# Reshaping a minibinder for an L,D-transpeptidase

The target is an L,D-transpeptidase from Bacillota, or possibly one domain of it, and the binder is a helical miniprotein of 80 residues. Every structure and outcome here is a computed prediction, untested by experiment.

Target sequence: MRRPRCNRANCRIIVNTCTHKLHLIIDDNLYKSYPIAVGKMLDKIHPSTYEIVDKKCNPGGRYGARWIGLNKKHYGIHGTDDPFSIGRSVSHGCIRVHNKDILNLVRYVWVGTRVKIV

Starting binder: SAKKIIKIVKAIARFVIKFLMKDDDDVDLKQMLKKLKSAKKYMKSAAKSSSDSKVKKLAEDYIDFIDALIVAVEQKKKKK

A model of the two together, with the target as the first chain:
Amino acid sequence: MRRPRCNRANCRIIVNTCTHKLHLIIDDNLYKSYPIAVGKMLDKIHPSTYEIVDKKCNPGGRYGARWIGLNKKHYGIHGTDDPFSIGRSVSHGCIRVHNKDILNLVRYVWVGTRVKIV
Amino acid sequence: SAKKIIKIVKAIARFVIKFLMKDDDDVDLKQMLKKLKSAKKYMKSAAKSSSDSKVKKLAEDYIDFIDALIVAVEQKKKKK
């Protein structure tokens, strides 16, 4: 807690697919919660622990402002060109957040950050 | 008070997060779930007793977060 905000801080993400919320944990404390959209098909988002493997600026189109890739093919946390989808289940296995939220989130997470999806 | 309740809940959540980060088989999972369920109840009480919208929002976020922790602990209990 005394260290300045560090991109290598003990950051974790927990995603509640039932309530459409993403929780950012920094130094074992809940730092911020974000509303999200999640895929509708159960086989597209399996409850498990994943790891961030990639971050991209300007991924284009439906992906909005940023893309954060997980160590499962086609799984990611990204922005959106359709803000009305937030808080709902959608047809793809991605986790969508508002563009303002993904721009905030990418400041704290790194390749290797653990993401628990429940 | 709501501030005291939030402090207690933060302590419980922090303990559970540290456990989930370590694969420690010596932890009593039933007791951990009991503490999490109590923390949820405490946070609901804090939300009801406060007229401050920031406190209510914080409590609601923590309730959801605690529910996610409960699911994660239950999943670990069923490990393969």

The starting design lays two helices against a face of the target made mostly of strands. On helix 3, F65 rests on the target's H23, I25 and L30, with Y62 also against L30. The binder's D64 hydrogen-bonds to target N16, T19 and H23, and its D61 forms a salt bridge with target K21. Farther along, binder V71 meets target V118, and Q75 reaches target P47 and K116.

On helix 1, R14, I17 and K18 gather around the target's loop residue D28, while M21 leans on the target's R12.

Each candidate makes one or two swaps in the parent, the best design so far. Swaps always refer to binder residues.

## 1. Y62F/A68L

For Y62F/A68L, predicted affinity falls sharply relative to the parent. The swaps remove a hydroxyl beside target L30 and enlarge an alanine that only grazed target I14, N16 and V118. Leucine may crowd helix 3, but the candidate cannot be placed reliably on the target, and neither swap can be blamed alone.

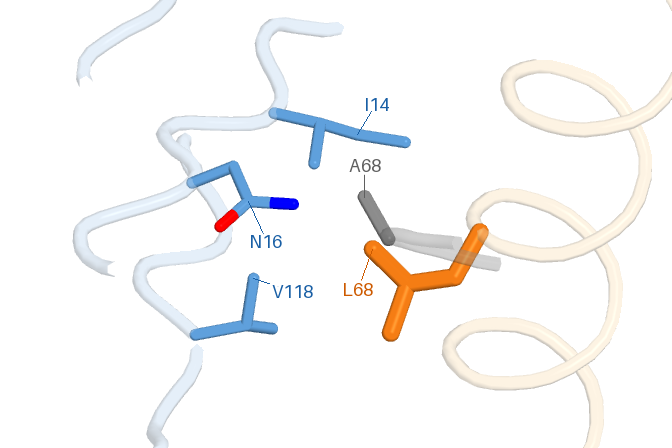
A68L, with the old side chain in gray, the new one in orange, and target I14, N16 and V118 in blue. In every panel, a dashed line is a polar contact in that particular model; the text counts only contacts that most of the models share.

## 2. F65H

The F65H variant's engagement with the target likely fades a great deal. Phenylalanine covered target H23, I25 and L30, whereas histidine yields no dependable bound arrangement. A polar ring is probably a poor partner for this largely greasy patch.

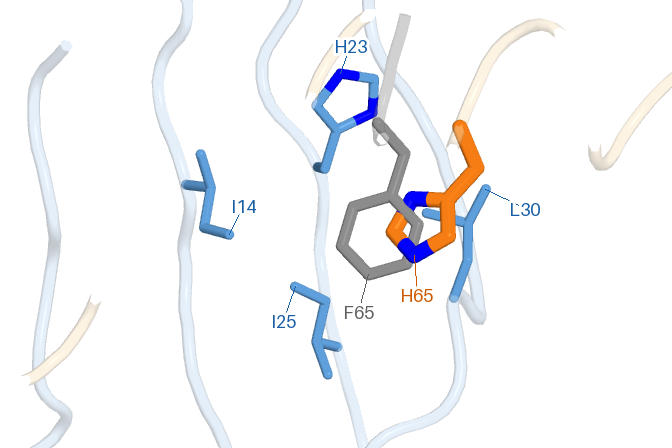
F65H beside target I14, H23, I25 and L30.

## 3. D25S

Binding-wise, D25S is predicted to be about unchanged. Neither side chain keeps hold of the target from this binder loop, which may be why losing the charge matters so little. The parent stays.

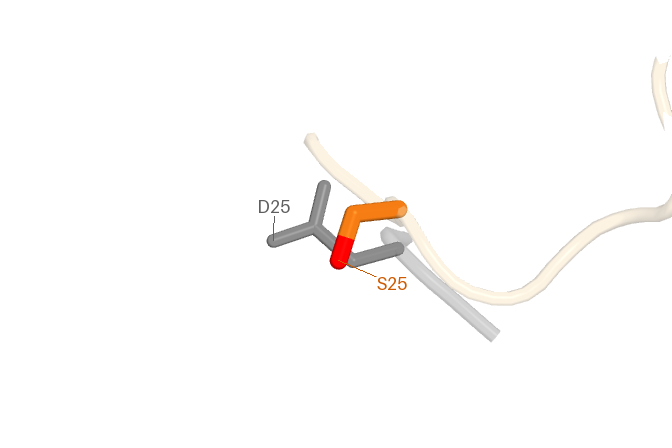
D25S, with no target residue near enough to draw.

## 4. V71I/A72P

For V71I/A72P, computed affinity falls. Position 71 trades target V118 for C18, and proline settles against target P47 and V118, where alanine had skimmed K116 and V118. Back along the helix, binder D64 gains a salt bridge to target K21 but loses its hydrogen bond to T19. Proline lacks a backbone NH and could distort helix 3, though its effect is not separated from isoleucine's.

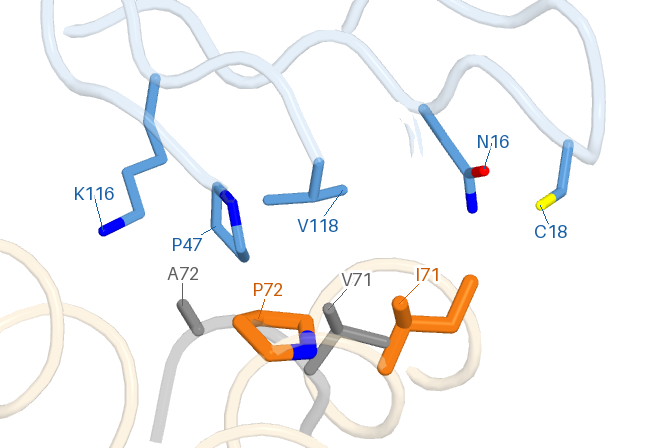
V71I/A72P with target N16, C18, P47, K116 and V118.

## 5. R14K

With R14K, engagement likely remains steady, and the parent is kept. Lysine still lies against target D28 but gives up arginine's hydrogen bond to N29. That bond seems dispensable when a long, positive side chain remains beside the acidic loop.

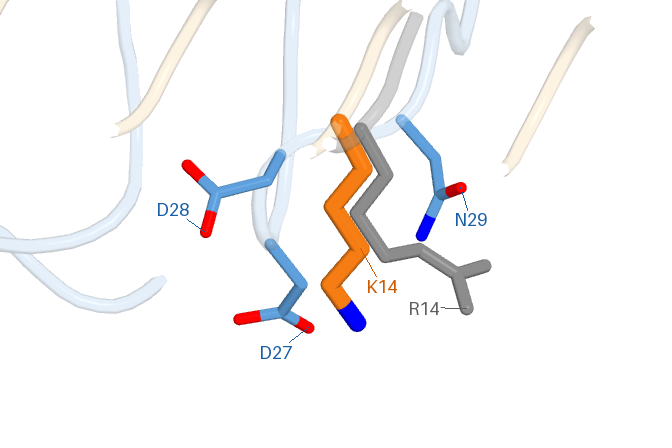
R14K next to target D27, D28 and N29.

## 6. R14N

In predicted binding, R14N is impaired. Short, neutral asparagine hardly reaches target D28 and makes no bond to N29, and the polar contacts of helix 3 also shift. Set beside lysine, this suggests that position 14 benefits from reach, positive charge or both.

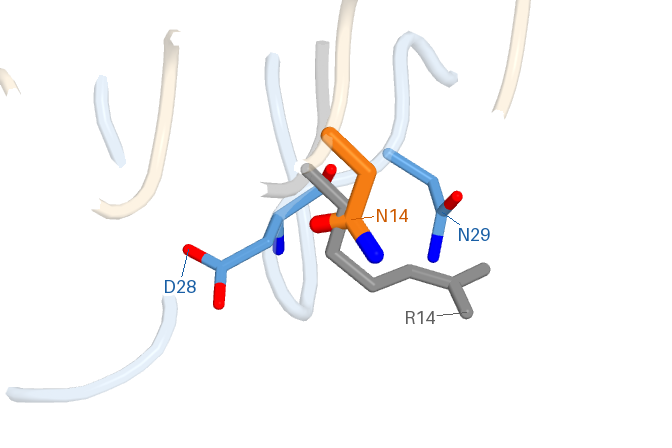
R14N next to target D28 and N29.

## 7. Y62L

For Y62L, modelled affinity drops below the parent's. Tyrosine sat against target L30, which leucine only brushes. Being hydrophobic is apparently not enough here: the side chain may also need the length or shape to span the gap.

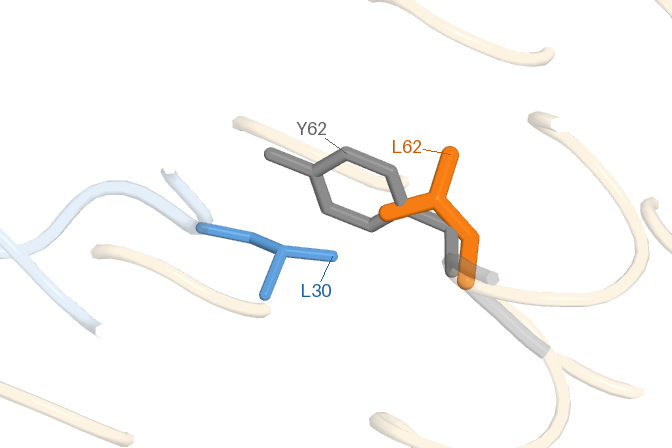
Y62L opposite target L30.

## 8. F65L

With F65L, engagement likely intensifies, and this candidate becomes the parent. Leucine keeps the ring's contacts with target H23, I25 and L30 and adds I14. A smaller residue thus touches more of the patch, perhaps because its branched end nestles among the strand side chains better than a flat ring.

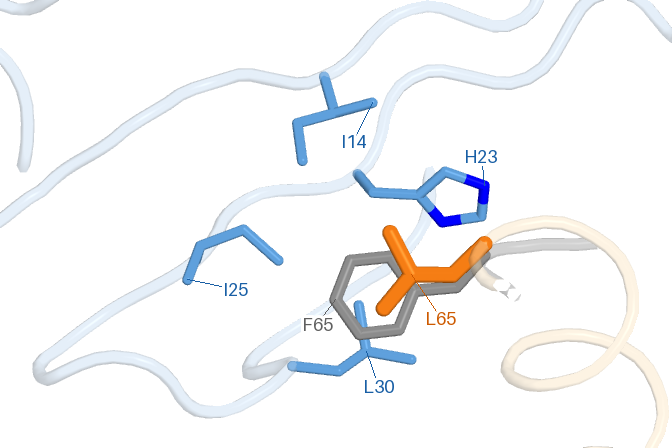
F65L among target I14, H23, I25 and L30.

## 9. L20Q/L65Y

Binding is predicted to be impaired for L20Q/L65Y. Tyrosine touches the same target residues as leucine, and position 20 has no lasting target contact before or after. Binder R14 gains a salt bridge to target D28, but binder I17 comes away from target I25 and D28. The bulkier ring could shift the fit, or glutamine could unsettle helix 1; the pair does not tell us which.

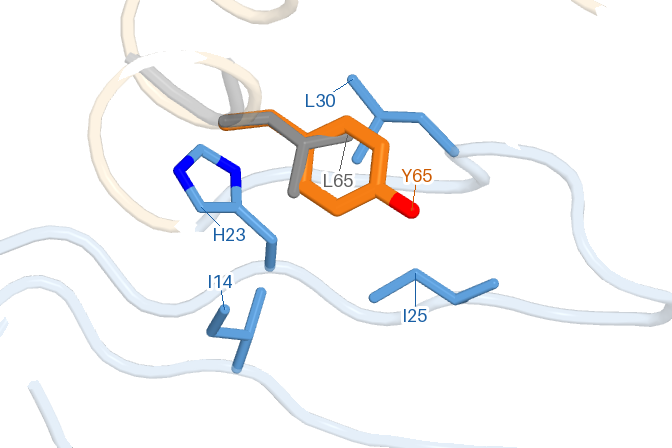
L65Y among target I14, H23, I25 and L30.

## 10. M21S

For M21S, predicted affinity rises, and the swap joins F65L in the parent. Methionine pressed against target R12, while serine only skims R12 and R114. Contacts alone do not explain the gain, but a small polar group may suit these charged arginines better than a long nonpolar one.

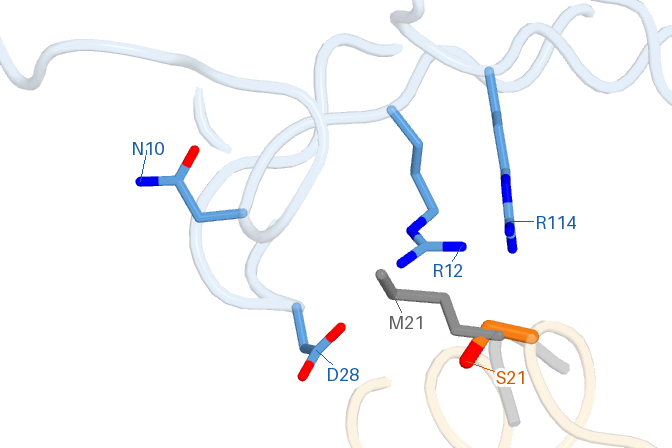
M21S with target N10, R12, D28 and R114.

## 11. K18N/Y62W

The K18N/Y62W variant's engagement likely fades. Tryptophan keeps tyrosine's contact with target L30, but asparagine nearly lets go of target D28, and binder I17 loses D28 too. Removing a positive charge near the acidic loop is a plausible cost, although the larger ring could also contribute.

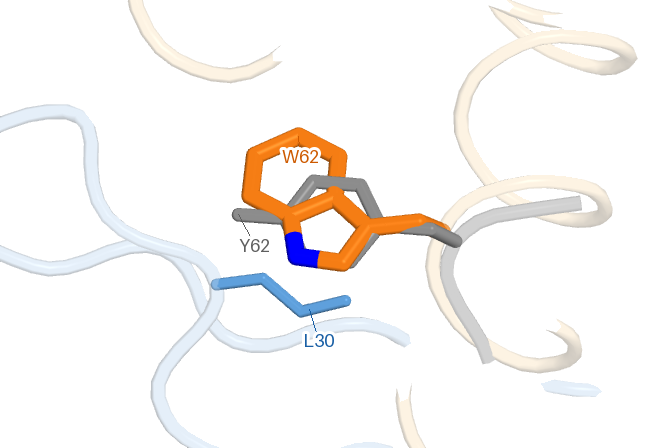
Y62W opposite target L30.

## 12. L65F

Binding-wise, L65F is expected to be impaired. Restoring phenylalanine preserves contact with target H23, I25 and L30 but forfeits I14. The preference for leucine therefore holds with serine at binder position 21, supporting the idea that reaching target I14 is useful.

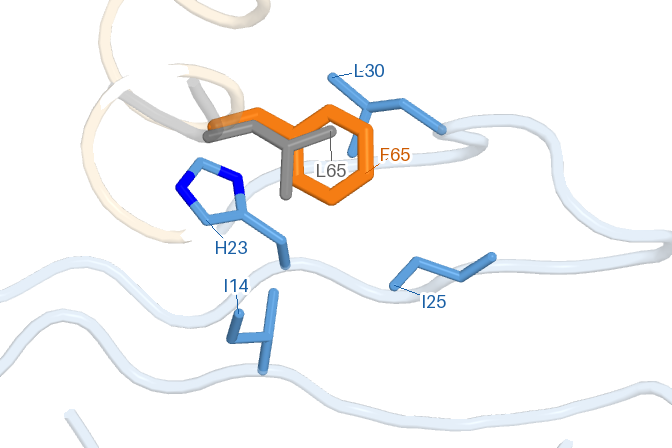
L65F among target I14, H23, I25 and L30.

## 13. D61F

For D61F, computed affinity falls steeply. Both side chains lie against target S33, and binder R14 even gains a hydrogen bond to the backbone of target D27, so the contacts offer no clear cause. Aspartate paired with target K21 in the starting design, which suggests that this spot prefers a negative charge to a bulky, oily ring.

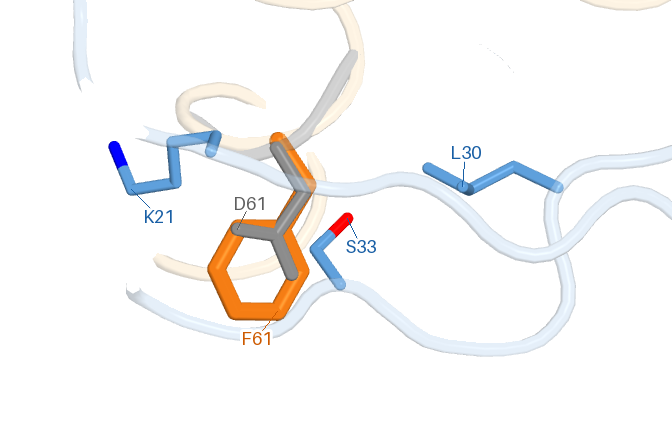
D61F near target K21, L30 and S33.

## 14. L65E

With L65E, engagement likely weakens drastically. Leucine sat among target I14, H23, I25 and L30, and with glutamate no trustworthy placement emerges. Burying a carboxylate there would strip away its water, probably with little in return.

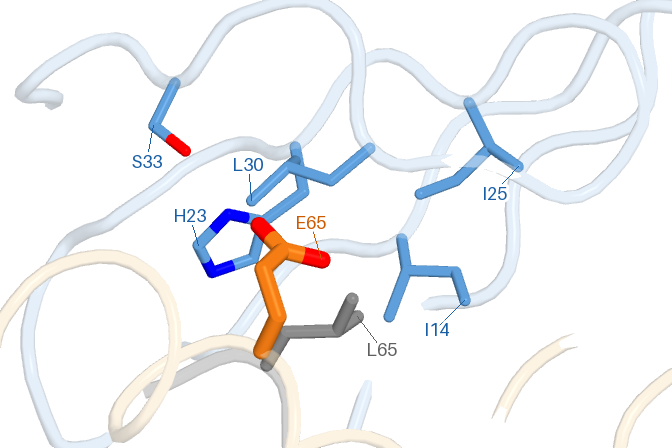
The L65E variant laid onto the parent's pose, with target I14, H23, I25, L30 and S33.

## 15. A68Y

Modelled binding is impaired for A68Y. Tyrosine makes fuller contact than alanine did, lying against target I14, K116 and V118. Its binder neighbors pay for this: L65 loses target I14, V71 loses target V118, and Q75 loses target P47. The ring seems to act as a wedge under helix 3.

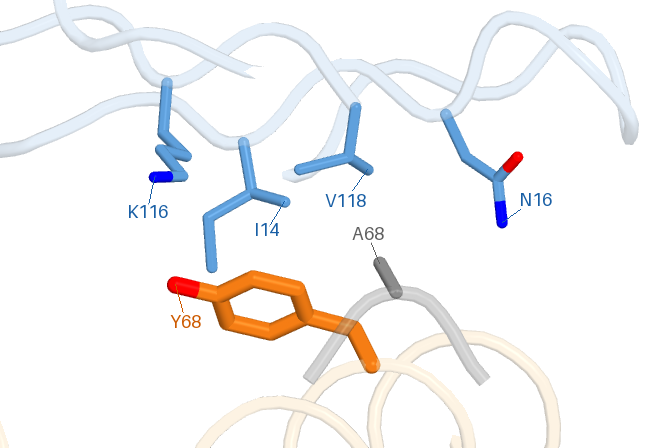
A68Y with target I14, N16, K116 and V118.

## 16. L69V

For L69V, predicted affinity falls far below the parent's. Either residue only grazes target I14, and the binder gains contacts with target L30 and N16, so the interface does not account for the drop. Valine is shorter and less suited to helices, and might disturb the binder's own fold.

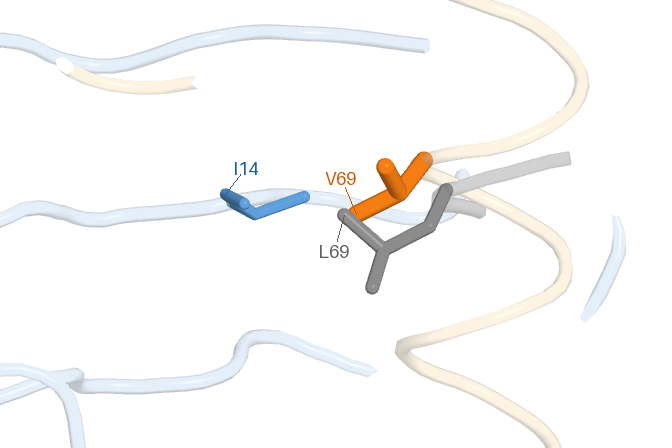
L69V near target I14.

## 17. A72M

With A72M, engagement likely holds steady. Alanine touched target K116; methionine extends to I14 and V118 as well, and binder Q75 gains a hydrogen bond to K116. The cost of pinning down a flexible side chain may offset the added contact. The swap is not carried forward.

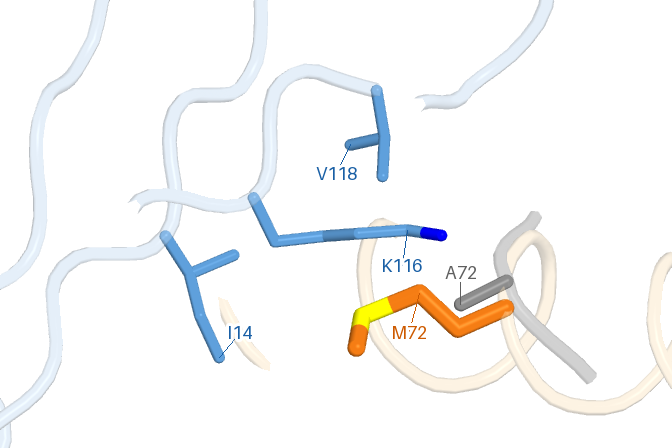
A72M with target I14, K116 and V118.

## 18. S21D/Y62M

Binding-wise, S21D/Y62M is predicted to be improved, and both swaps enter the parent. Where serine made only glancing contact, aspartate forms a salt bridge with target R12 and a backbone hydrogen bond with R114. Methionine takes over tyrosine's contact with target L30.

Helix 1 also changes its grip: K10 and A13 now meet target D28, while I17 and K18 release it. Charge pairing is an appealing explanation for the gain, but neither swap is tested alone.

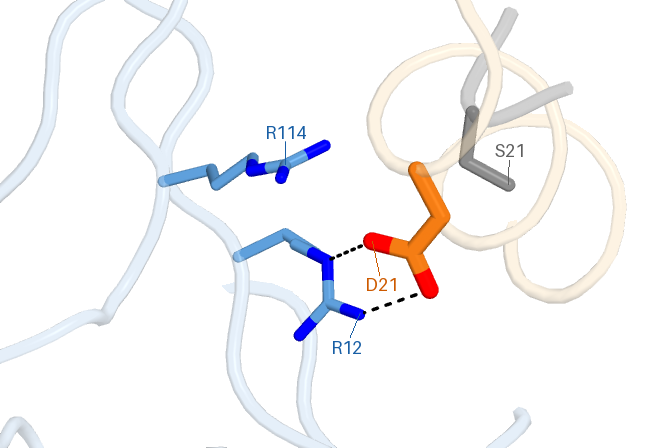
S21D beside target R12 and R114.

## 19. A13L

For A13L, expected affinity falls. Alanine fitted against target D28 and N29, whereas leucine scarcely meets D28. Binder R14 loses its salt bridge to that aspartate, binder K10 lets go of it too, and binder V16 leaves target R12. Although the binder's R14 and I17 recover some earlier contacts, the added bulk probably keeps helix 1 from its closer fit to the loop.

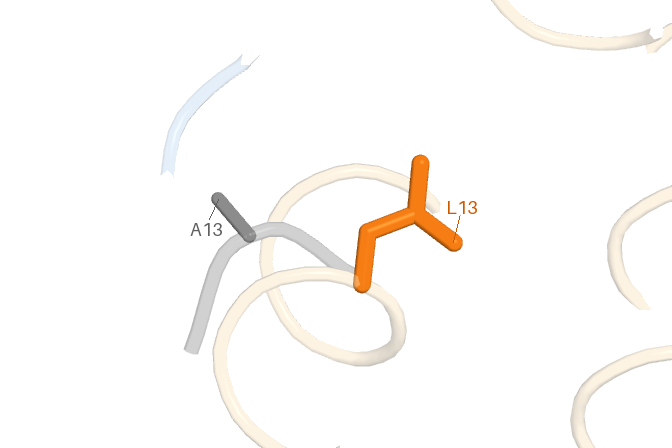
A13L, with the old binder laid onto the new pose and no target residue near enough to draw.

## The resulting design

The best design overall is candidate 18, which carries M21D/Y62M/F65L relative to the start and is predicted to bind far better.

Final binder: SAKKIIKIVKAIARFVIKFLDKDDDDVDLKQMLKKLKSAKKYMKSAAKSSSDSKVKKLAEDMIDLIDALIVAVEQKKKKK

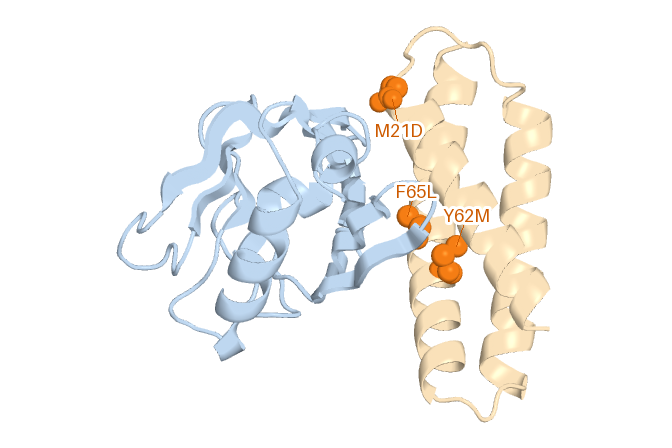
The whole final complex, with the target in pale blue, the binder in pale orange, and side chains that differ from the start as orange spheres.

## What this target wants from a binder

On helix 3, the predictions favor a compact hydrophobic residue at position 65, facing the patch around target I14 and H23. Leucine outperforms phenylalanine, while histidine and glutamate are very costly. Beside it, they favor keeping D61 opposite target K21, and a side chain at 62 that reaches target L30, such as methionine or tyrosine. Binder D64 hydrogen-bonds to target N16, T19 and H23, and binder V71 and Q75 extend the interface to target V118 and P47, though no swap isolates their value.

On helix 1, the favored design matches the target's charges: a long, positive residue at 14 faces target D28, and a small polar or acidic one at 21 faces target R12 and R114. Between them, binder V16 and L20 lie against target R12 and I14.

The predictions argue against added bulk at binder positions 13 and 68, and against trimming L69 to valine. Proline within helix 3 is also suspect, though it appears only in a paired swap. Overall, they favor side chains that let both helices sit close to the target over those that simply touch more of it.